The target was the nucleoid-associated protein YbaB from Mycobacteriaceae.

Target sequence: MSEVDEVLRENLSPKALGVLQTARAVQAAGAELSDAVAAVREDACSPEGDVWACADGQGFLTALMIDDAAMSRYTVEELEDVISDALVDASGRGQAAGEAVLGKLDEKIKDLDLSSLDS

Starting minibinder sequence: SSKKKITIEQKVKDGKPELVVIVEEEDGKEPPKSITIEFDDPEFRSRNYKVRVEKDDDNTYIYLEPIDN

The predicted pose of the binder on its target:
Amino acid sequence: MSEVDEVLRENLSPKALGVLQTARAVQAAGAELSDAVAAVREDACSPEGDVWACADGQGFLTALMIDDAAMSRYTVEELEDVISDALVDASGRGQAAGEAVLGKLDEKIKDLDLSSLDS
Amino acid sequence: SSKKKITIEQKVKDGKPELVVIVEEEDGKEPPKSITIEFDDPEFRSRNYKVRVEKDDDNTYIYLEPIDN
Repeated sequence: MSEVDEVLRENLSPKALGVLQTARAVQAAGAELSDAVAAVREDACSPEGDVWACADGQGFLTALMIDDAAMSRYTVEELEDVISDALVDASGRGQAAGEAVLGKLDEKIKDLDLSSLDS
Repeated sequence: SSKKKITIEQKVKDGKPELVVIVEEEDGKEPPKSITIEFDDPEFRSRNYKVRVEKDDDNTYIYLEPIDN
């Protein structure tokens, strides 16, 4: 704990200290939500089940798996399409799941904001 | 047993990052059942990759170029 922090605590009014503590709690809640979105994992498989991709709740690809049989099964162009389709599908599923998580919080925040708007 | 050798290289081409996966067909015995690529590097993290595949006599090359971050 720094000397600046101690001075702030000793010189802030109870109201000002309460505002600071609330801001820190909101920041912590936001970090927990961000972690929850990043923990989302959604996957997609190719129609033959030989290519698999995984993405997080922001839609960032986290993994790609290609069955050895796919390396022999497809032409170059087919393999490009199969891999690309799996990556796109997994990313879209991840984004949709992450948006659902954020959507639930957004509804709660809107309810709270409406309640407190009458100042 | 020796098997397919998988090499992953990160390159910059025309100012753009690119992942290159090289799958060598060895005279080995049993090939691995699957090839797994993990996108752990924040420099190459993306929501979409442009995919190109090339083959020669010995290798398959899979190029993954980030399009959207």

All complexes were modeled, and every binding outcome was a prediction drawn from those models rather than a measurement.

The first mutant changed binder Ile37 to Val. In the starting design, which served as the parent, this third-strand residue formed a backbone hydrogen bond with target Leu64 and packed against it. Computed binding to the target was essentially unaltered. Valine, one carbon smaller, kept the hydrogen bond but lost the packing, suggesting that the extra carbon contributed little. The parent was retained.

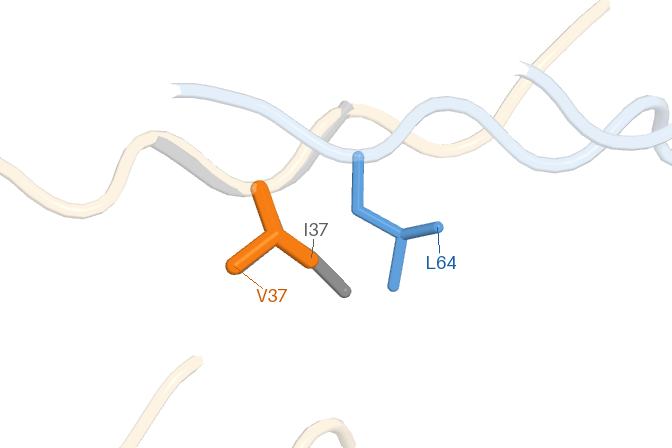
Binder Ile37 to Val beside target Leu64, with the old side chain in gray, the new one in orange and the target in blue. Throughout, dashed lines are the polar contacts of just the one model drawn; the text follows the consensus of the predictions, so the two can differ.

Binder Lys4 to Tyr was combined with Tyr49 to Phe. Lys4, in the first strand, had formed a salt bridge with target Asp68, while Tyr49, in the fourth, lay against target Leu61 and Leu87. This mutant was predicted to bind the target better and became the parent. Tyr4 made no consistent contact, Phe49 kept both leucines, and binder Lys55 gained a hydrogen bond to the backbone of target Tyr74. Removing a hydroxyl may have suited the nonpolar leucine patch, but neither change was tested alone.

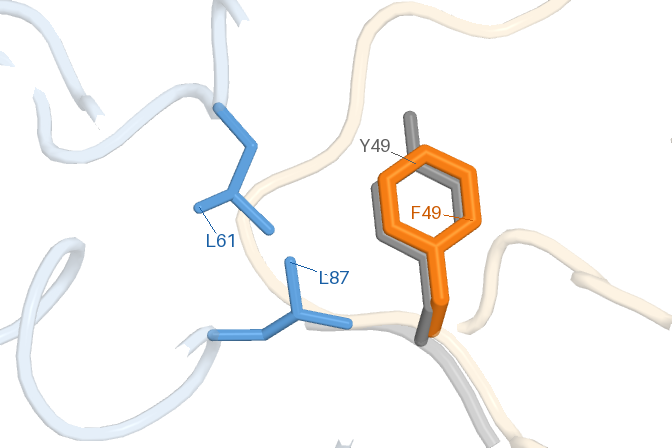
Binder Tyr49 to Phe, with target Leu61 and Leu87.

Binder Ser34, a loop residue resting against target Met65, was changed to Asn. With Asn34 installed, the design was a superior binder in the model, and it became the parent, carrying Tyr4 and Phe49 with it. Asn34 still touched Met65, while neighboring binder Lys33 lost its backbone hydrogen bond with target Asp68. These contacts did not explain the gain.

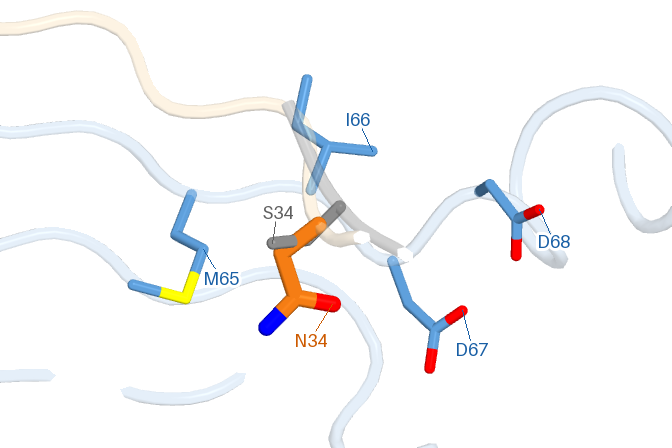
Binder Ser34 to Asn, with target Met65, Ile66, Asp67 and Asp68.

Binder Glu38 to Gln was paired with Lys55 to Arg. Glu38, in the third strand, only grazed target Thr62 and Ala63. Lys55, in the fourth, hydrogen-bonded to the backbone of target Met71 and Tyr74 and lay against Val76. Predicted binding came out about equal to that of the parent, which was kept. Gln38 remained peripheral, and Arg55 preserved the hydrogen bonds without the Val76 contact. Either basic side chain could apparently serve as a donor to these backbone carbonyls.

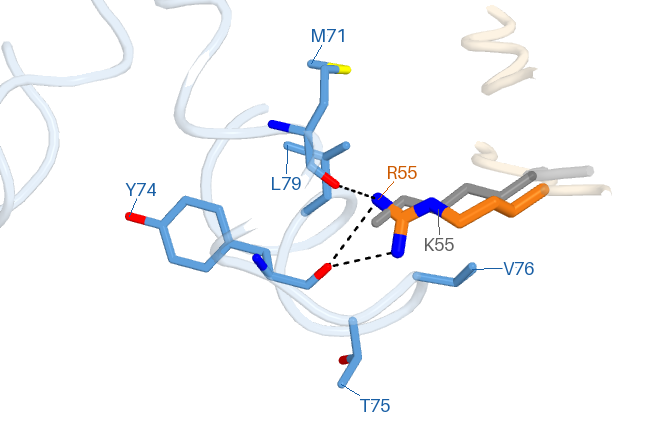
Binder Lys55 to Arg, with target Met71, Tyr74, Thr75, Val76 and Leu79.

Binder Lys55 to Arg was next combined with Ile37 to Val, altering the lysine that reached target Met71, Tyr74 and Val76 and the isoleucine on target Leu64. The computed result was essentially unchanged binding, and neither change was adopted. Both positions kept their hydrogen bonds and lost their packing, which suggested that those packing contacts were dispensable even together.

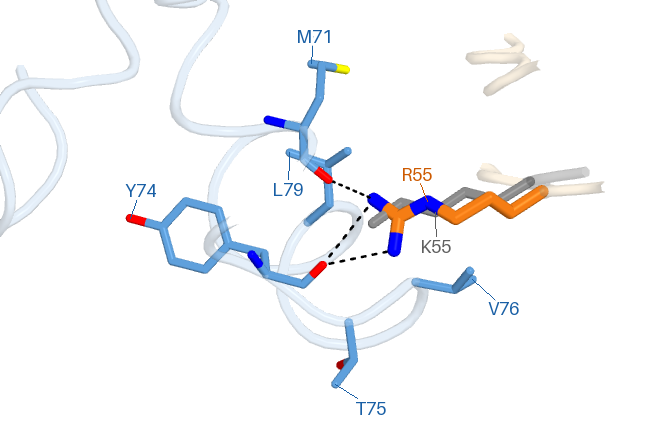
Binder Lys55 to Arg near target Met71, Tyr74 and Val76.

Binder Val53 to Leu and Lys55 to Glu were made together in the fourth strand. Val53 had sat against target Val76, Leu79 and Glu80, near the bonds from binder Lys55 to target Met71 and Tyr74. The mutant was predicted to bind worse and was set aside. Leu53 lost Val76, Glu55 touched Val76 but made neither hydrogen bond, and binder Ile62 lost its packing with target Ile83. A carboxylate cannot donate to backbone carbonyls, and the larger leucine may have disturbed the fit, but the two effects were not separated.

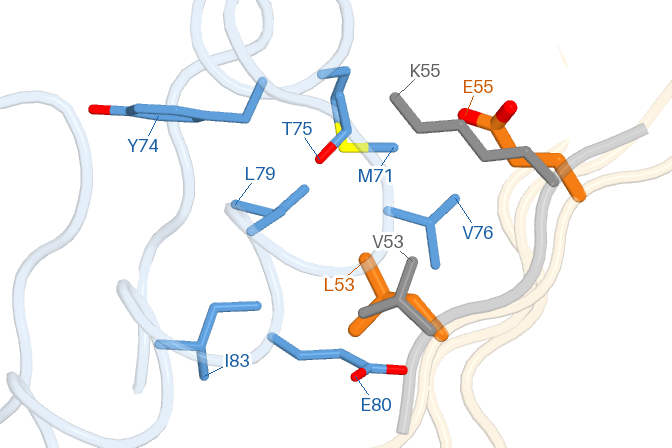
Binder Val53 to Leu and Lys55 to Glu, with target Met71, Tyr74, Val76, Leu79, Glu80 and Ile83.

Two binder loop residues were changed, Phe39 to Ser and Arg45 to Phe. Phe39 had covered target Leu61 through Leu64 and shared a backbone hydrogen bond with Thr62. Arg45 had formed a salt bridge with target Asp56, hydrogen-bonded to Gln58 and leaned on Phe60. With both changes installed, the design was a far inferior binder by prediction and was dropped. Ser39 had no stable contact, and Phe45 kept only Phe60. Binder Ile37 also lost its packing with target Leu64, and binder Arg47 its bond to target Ser91. Loss of the ring at 39, the charge at 45 or both could have been responsible.

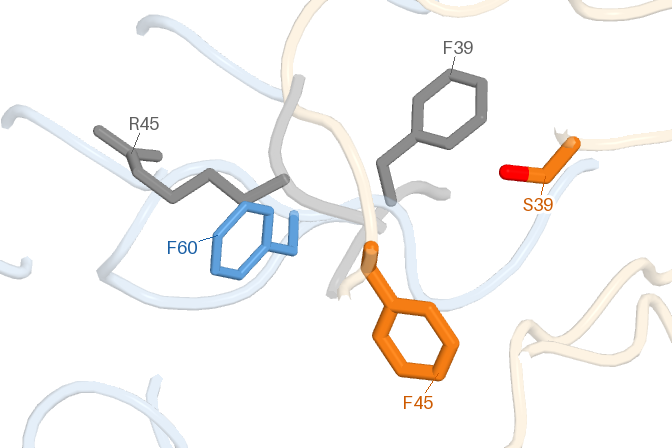
Binder Phe39 to Ser and Arg45 to Phe near target Phe60, with the parent superimposed on the mutant.

Binder Ile37 to Val was then tested alone on the current parent, in which the isoleucine still lay against target Leu64. Modeled binding came out about level with the parent, and Ile37 was kept. The backbone hydrogen bond again survived without the packing, consistent with a position that contributed mainly through strand pairing.

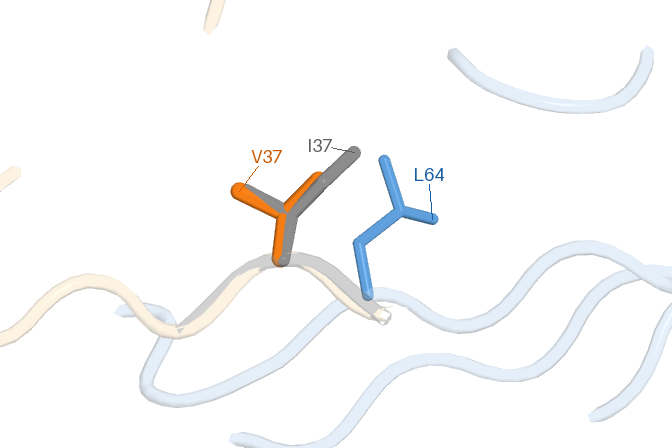
Binder Ile37 to Val, with target Leu64.

Binder Arg47, in the fourth strand, was changed to Ile. The arginine had lain along target Gly59 and Phe60, donated a hydrogen bond to the backbone of Gln58 and bonded through its own backbone to target Ser91. Computation gave weaker binding, so the change was not kept. Ile47 retained everything except the Gln58 bond. That bond was not necessarily the cause, since a short, branched, nonpolar residue had also replaced a long, flexible, positive one that may have better suited this target loop.

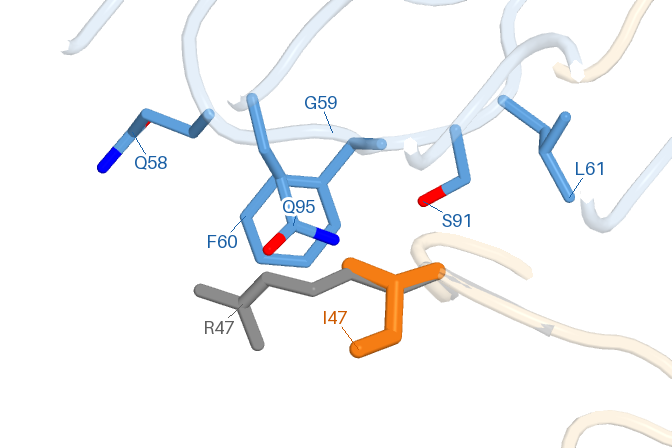
Binder Arg47 to Ile, with target Gln58, Gly59, Phe60 and Ser91.

Binder Ser46 to Val altered a loop residue whose backbone paired with that of target Leu61. This mutant was expected to bind the target worse and was discarded. The hydrogen bond persisted, so the contacts offered no explanation. A branched side chain may have been less compatible with the shape of the loop.

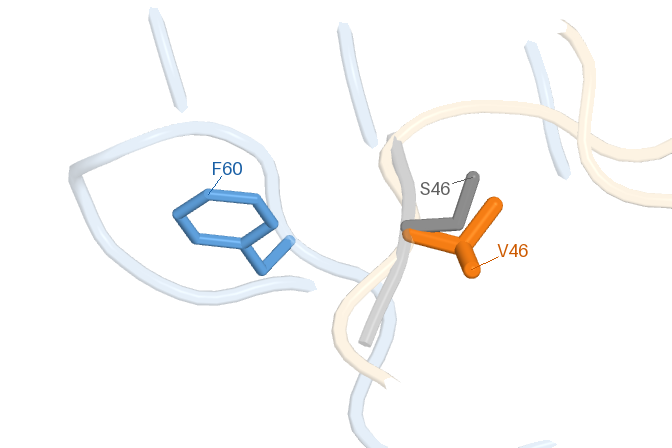
Binder Ser46 to Val, with target Phe60.

Binder Arg45 to Phe was combined with Val53 to Glu. Arg45 had engaged target Asp56, Gln58 and Phe60, and Val53 had contacted target Val76, Leu79 and Glu80. With these changes in place, the model gave a far inferior binder, and the parent stood. The binder docked differently, with neither new residue holding a contact. Glutamate was probably a poor match for a nonpolar patch bordered by an acid, although removal of the Arg45 salt bridge could also have contributed.

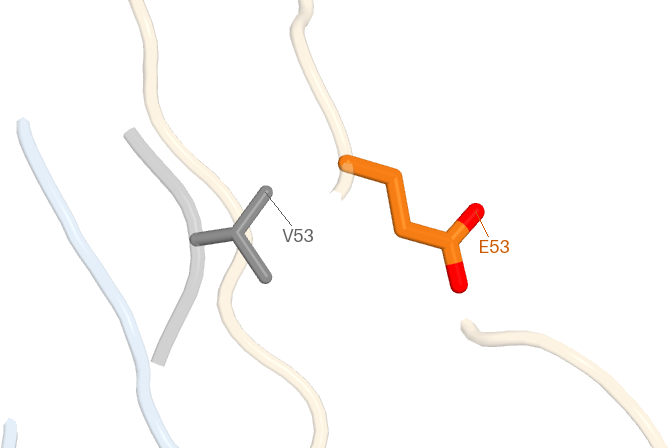
Binder Val53 to Glu, with the parent superimposed on the mutant and no target residue drawn.

Binder Phe39 to Tyr added a hydroxyl to the ring that covered target Leu61, Thr62, Ala63 and Leu64. Predicted binding came out far weaker than for the parent, which was retained. Tyr39 made no persistent contact. The effects spread, as binder Val23 lost its packing with target Met71, binder Ile35 its packing with target Ile66, and binder Arg45 its hydrogen bond to target Gln58. This single change implied a snug, nonpolar site with little room for a hydroxyl, a group that is costly to bury without a partner.

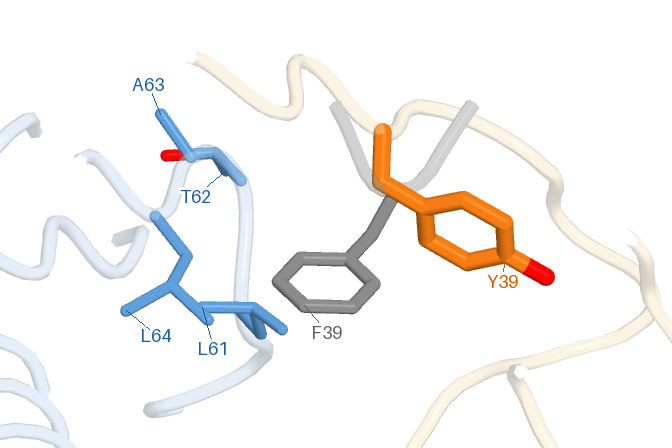
Binder Phe39 to Tyr, with target Leu61, Thr62, Ala63 and Leu64.

Binder Lys33 to Asp was paired with Val51 to Lys. Lys33, in a loop, only brushed target Asp68, whereas Val51, in the fourth strand, was seated against Glu80, Ile83 and Ser84 of a target helix. Computed binding was far weaker, and the mutant was dropped. The binder could not be placed reliably on the target, so no new contacts could be assigned. Burial of a charge at 51 was a plausible cause, as was repulsion between binder Asp33 and target Asp68.

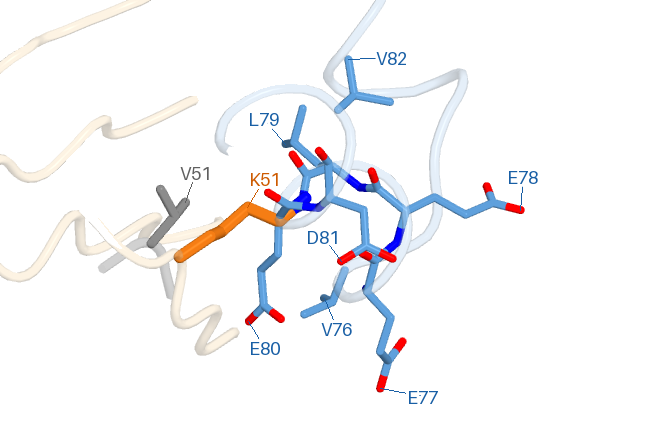
Binder Val51 to Lys, with the mutant superimposed on the parent's pose and target Val76 through Val82 drawn.

Binder Arg52, a fourth-strand residue in marginal contact with target Glu80, was changed to Lys. The mutant was predicted to bind about the same and was not carried forward. Lys52 was equally marginal. Side chains alternate between the faces of a strand, so this one probably pointed away from the surface used by binder Val51 and Val53.

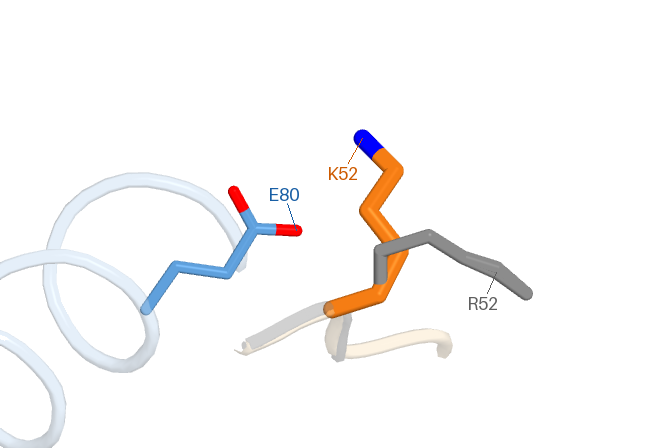
Binder Arg52 to Lys, with target Glu80.

Binder Ile37 to Val and Glu38 to Gln altered adjacent third-strand residues, the first lying on target Leu64 and the second skimming target Thr62 and Ala63. With both installed, the design was a roughly equivalent binder in the model, and the parent remained. Val37 kept only its backbone bond, and Gln38 stayed at the margin. The negative charge at 38 thus appeared to matter little.

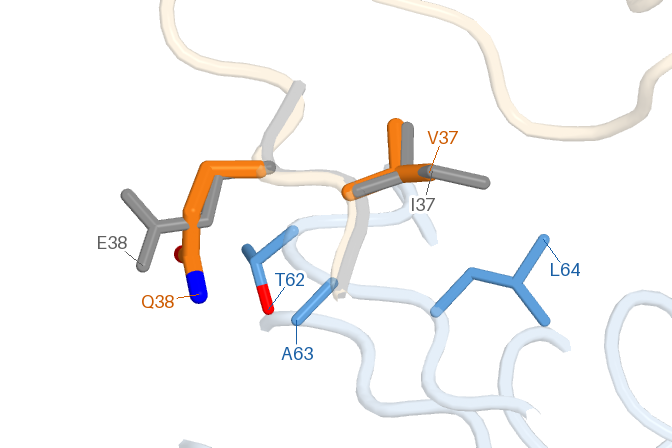
Binder Ile37 to Val and Glu38 to Gln, with target Thr62, Ala63 and Leu64.

Binder Asn34 to Thr was combined with Ile37 to Val, at positions that touched target Met65 and Leu64, respectively. Predicted binding came out weaker than for the parent, and neither change was kept. Thr34 still met Met65, Val37 held its backbone bond without the packing, and binder Lys33 regained its backbone bond with target Asp68. Because Val37 alone had been neutral, Thr34 was the likelier cause. Asparagine may have supported a loop conformation less accessible to serine or threonine.

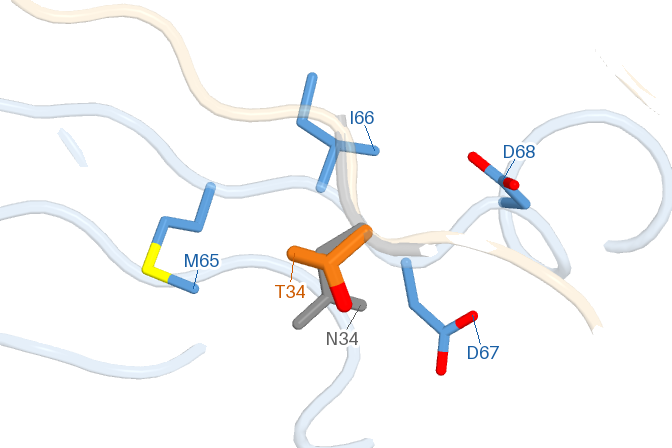
Binder Asn34 to Thr, with target Met65, Ile66, Asp67 and Asp68.

Binder Arg47 to Lys replaced the residue that contacted target Gln58, Gly59, Phe60 and Ser91. Computation indicated essentially unaltered binding, and Arg47 was retained. Like isoleucine, lysine lost the Gln58 hydrogen bond and kept the other contacts. That bond therefore seemed dispensable, and the difference between the two replacements more likely reflected length, flexibility or positive charge.

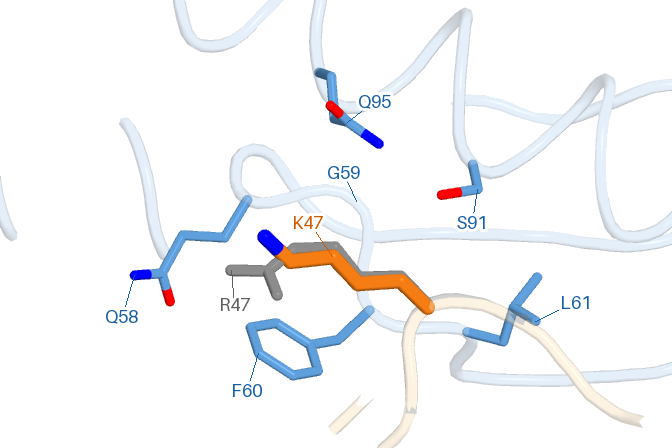
Binder Arg47 to Lys, with target Gln58, Gly59, Phe60 and Ser91.

Binder Ser46 to Trp was made together with Val53 to Arg. Ser46 had paired with the backbone of target Leu61, and Val53 had rested on target Val76, Leu79 and Glu80. This mutant was predicted to bind far worse and was set aside. Both positions kept their contacts, and Arg53 added hydrogen bonds to the backbone of target Met71 and Tyr74. Binder Lys33 also regained its bond with target Asp68. However, binder Ile35 and Ile37 lost their packing with target Ile66 and Leu64, and binder Arg47 lost its bond to target Ser91. One or both bulky residues may have loosened the wider interface despite the added bonds.

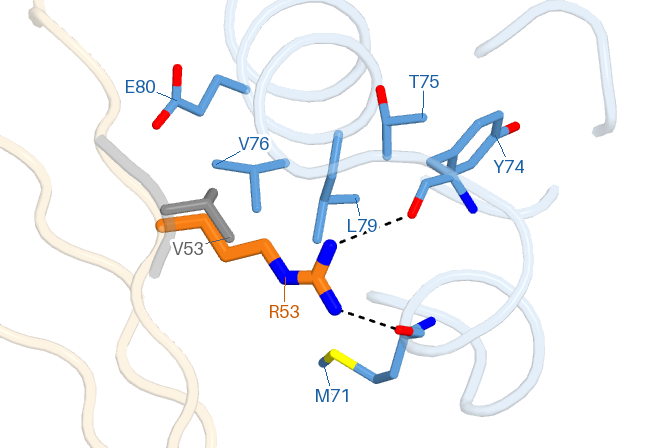
Binder Val53 to Arg, with target Met71, Tyr74, Val76, Leu79 and Glu80.

Binder Arg52 to Lys was combined with Ile62 to Val. Arg52 scarcely reached target Glu80, while Ile62, in the fifth strand, packed against target Ile83. With the pair installed, the design was modeled as a far inferior binder and was not adopted. Lys52 stayed peripheral, Val62 only just reached Ile83, and binder Lys33 regained its bond with target Asp68. Since Lys52 alone had been neutral, the shortening at 62 was the probable cause, perhaps because it left a gap against the target helix.

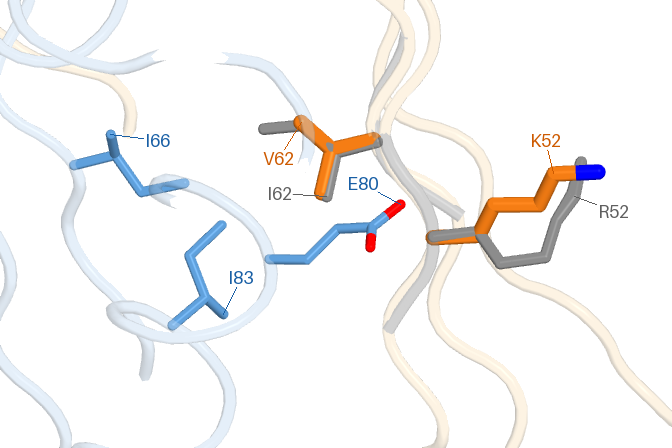
Binder Ile62 to Val and Arg52 to Lys, with target Ile66, Glu80 and Ile83.

The best design overall carried Lys4 to Tyr, Ser34 to Asn and Tyr49 to Phe, and was predicted to bind better than the starting design. Its interface was modeled with confidence, and in it binder Tyr4 and Pro32 both lay against target Asp68.

Final sequence: SSKYKITIEQKVKDGKPELVVIVEEEDGKEPPKNITIEFDDPEFRSRNFKVRVEKDDDNTYIYLEPIDN

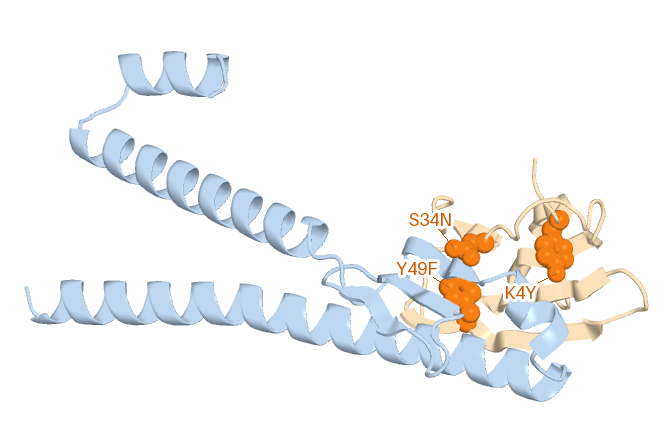
The final complex, with the target in pale blue, the binder in pale orange, and binder Tyr4, Asn34 and Phe49 as orange spheres.

Taken together, the predictions favored a binder that paired its backbone with the target segment from Leu61 to Ile66, through binder positions 35, 37, 39 and 46, and supported that pairing with closely fitted nonpolar side chains. The clearest preferences on the binder were Phe at 39, where even Tyr was poorly tolerated, and probably Ile at 62. The favored design also placed binder Phe49 on target Leu61 and Leu87, binder Val51 and Val53 along the helix bearing target Glu80, and binder Val23, Ile35 and Thr60 around target Met71, although none of these was tested singly. Among polar binder residues, the predictions preferred Asn at 34, Ser at 46 and a long basic residue at 47. They were also consistent with keeping Arg45 opposite target Asp56, and Lys or Arg at 55 opposite the backbone of target Met71 and Tyr74.

Conservative changes at binder positions 37, 38 and 52 made little predicted difference. The models disfavored the branched replacements tried at 34, 46 and 47, as well as double mutants that put a charge at 51, a larger or charged residue at 53, an acid at 33 or 55, or Phe at 45. Added hydrogen bonds did not reliably signal improvement, and preserving the nonpolar fit around binder Phe39 and Ile62 appeared to be the better guide to predicted binding.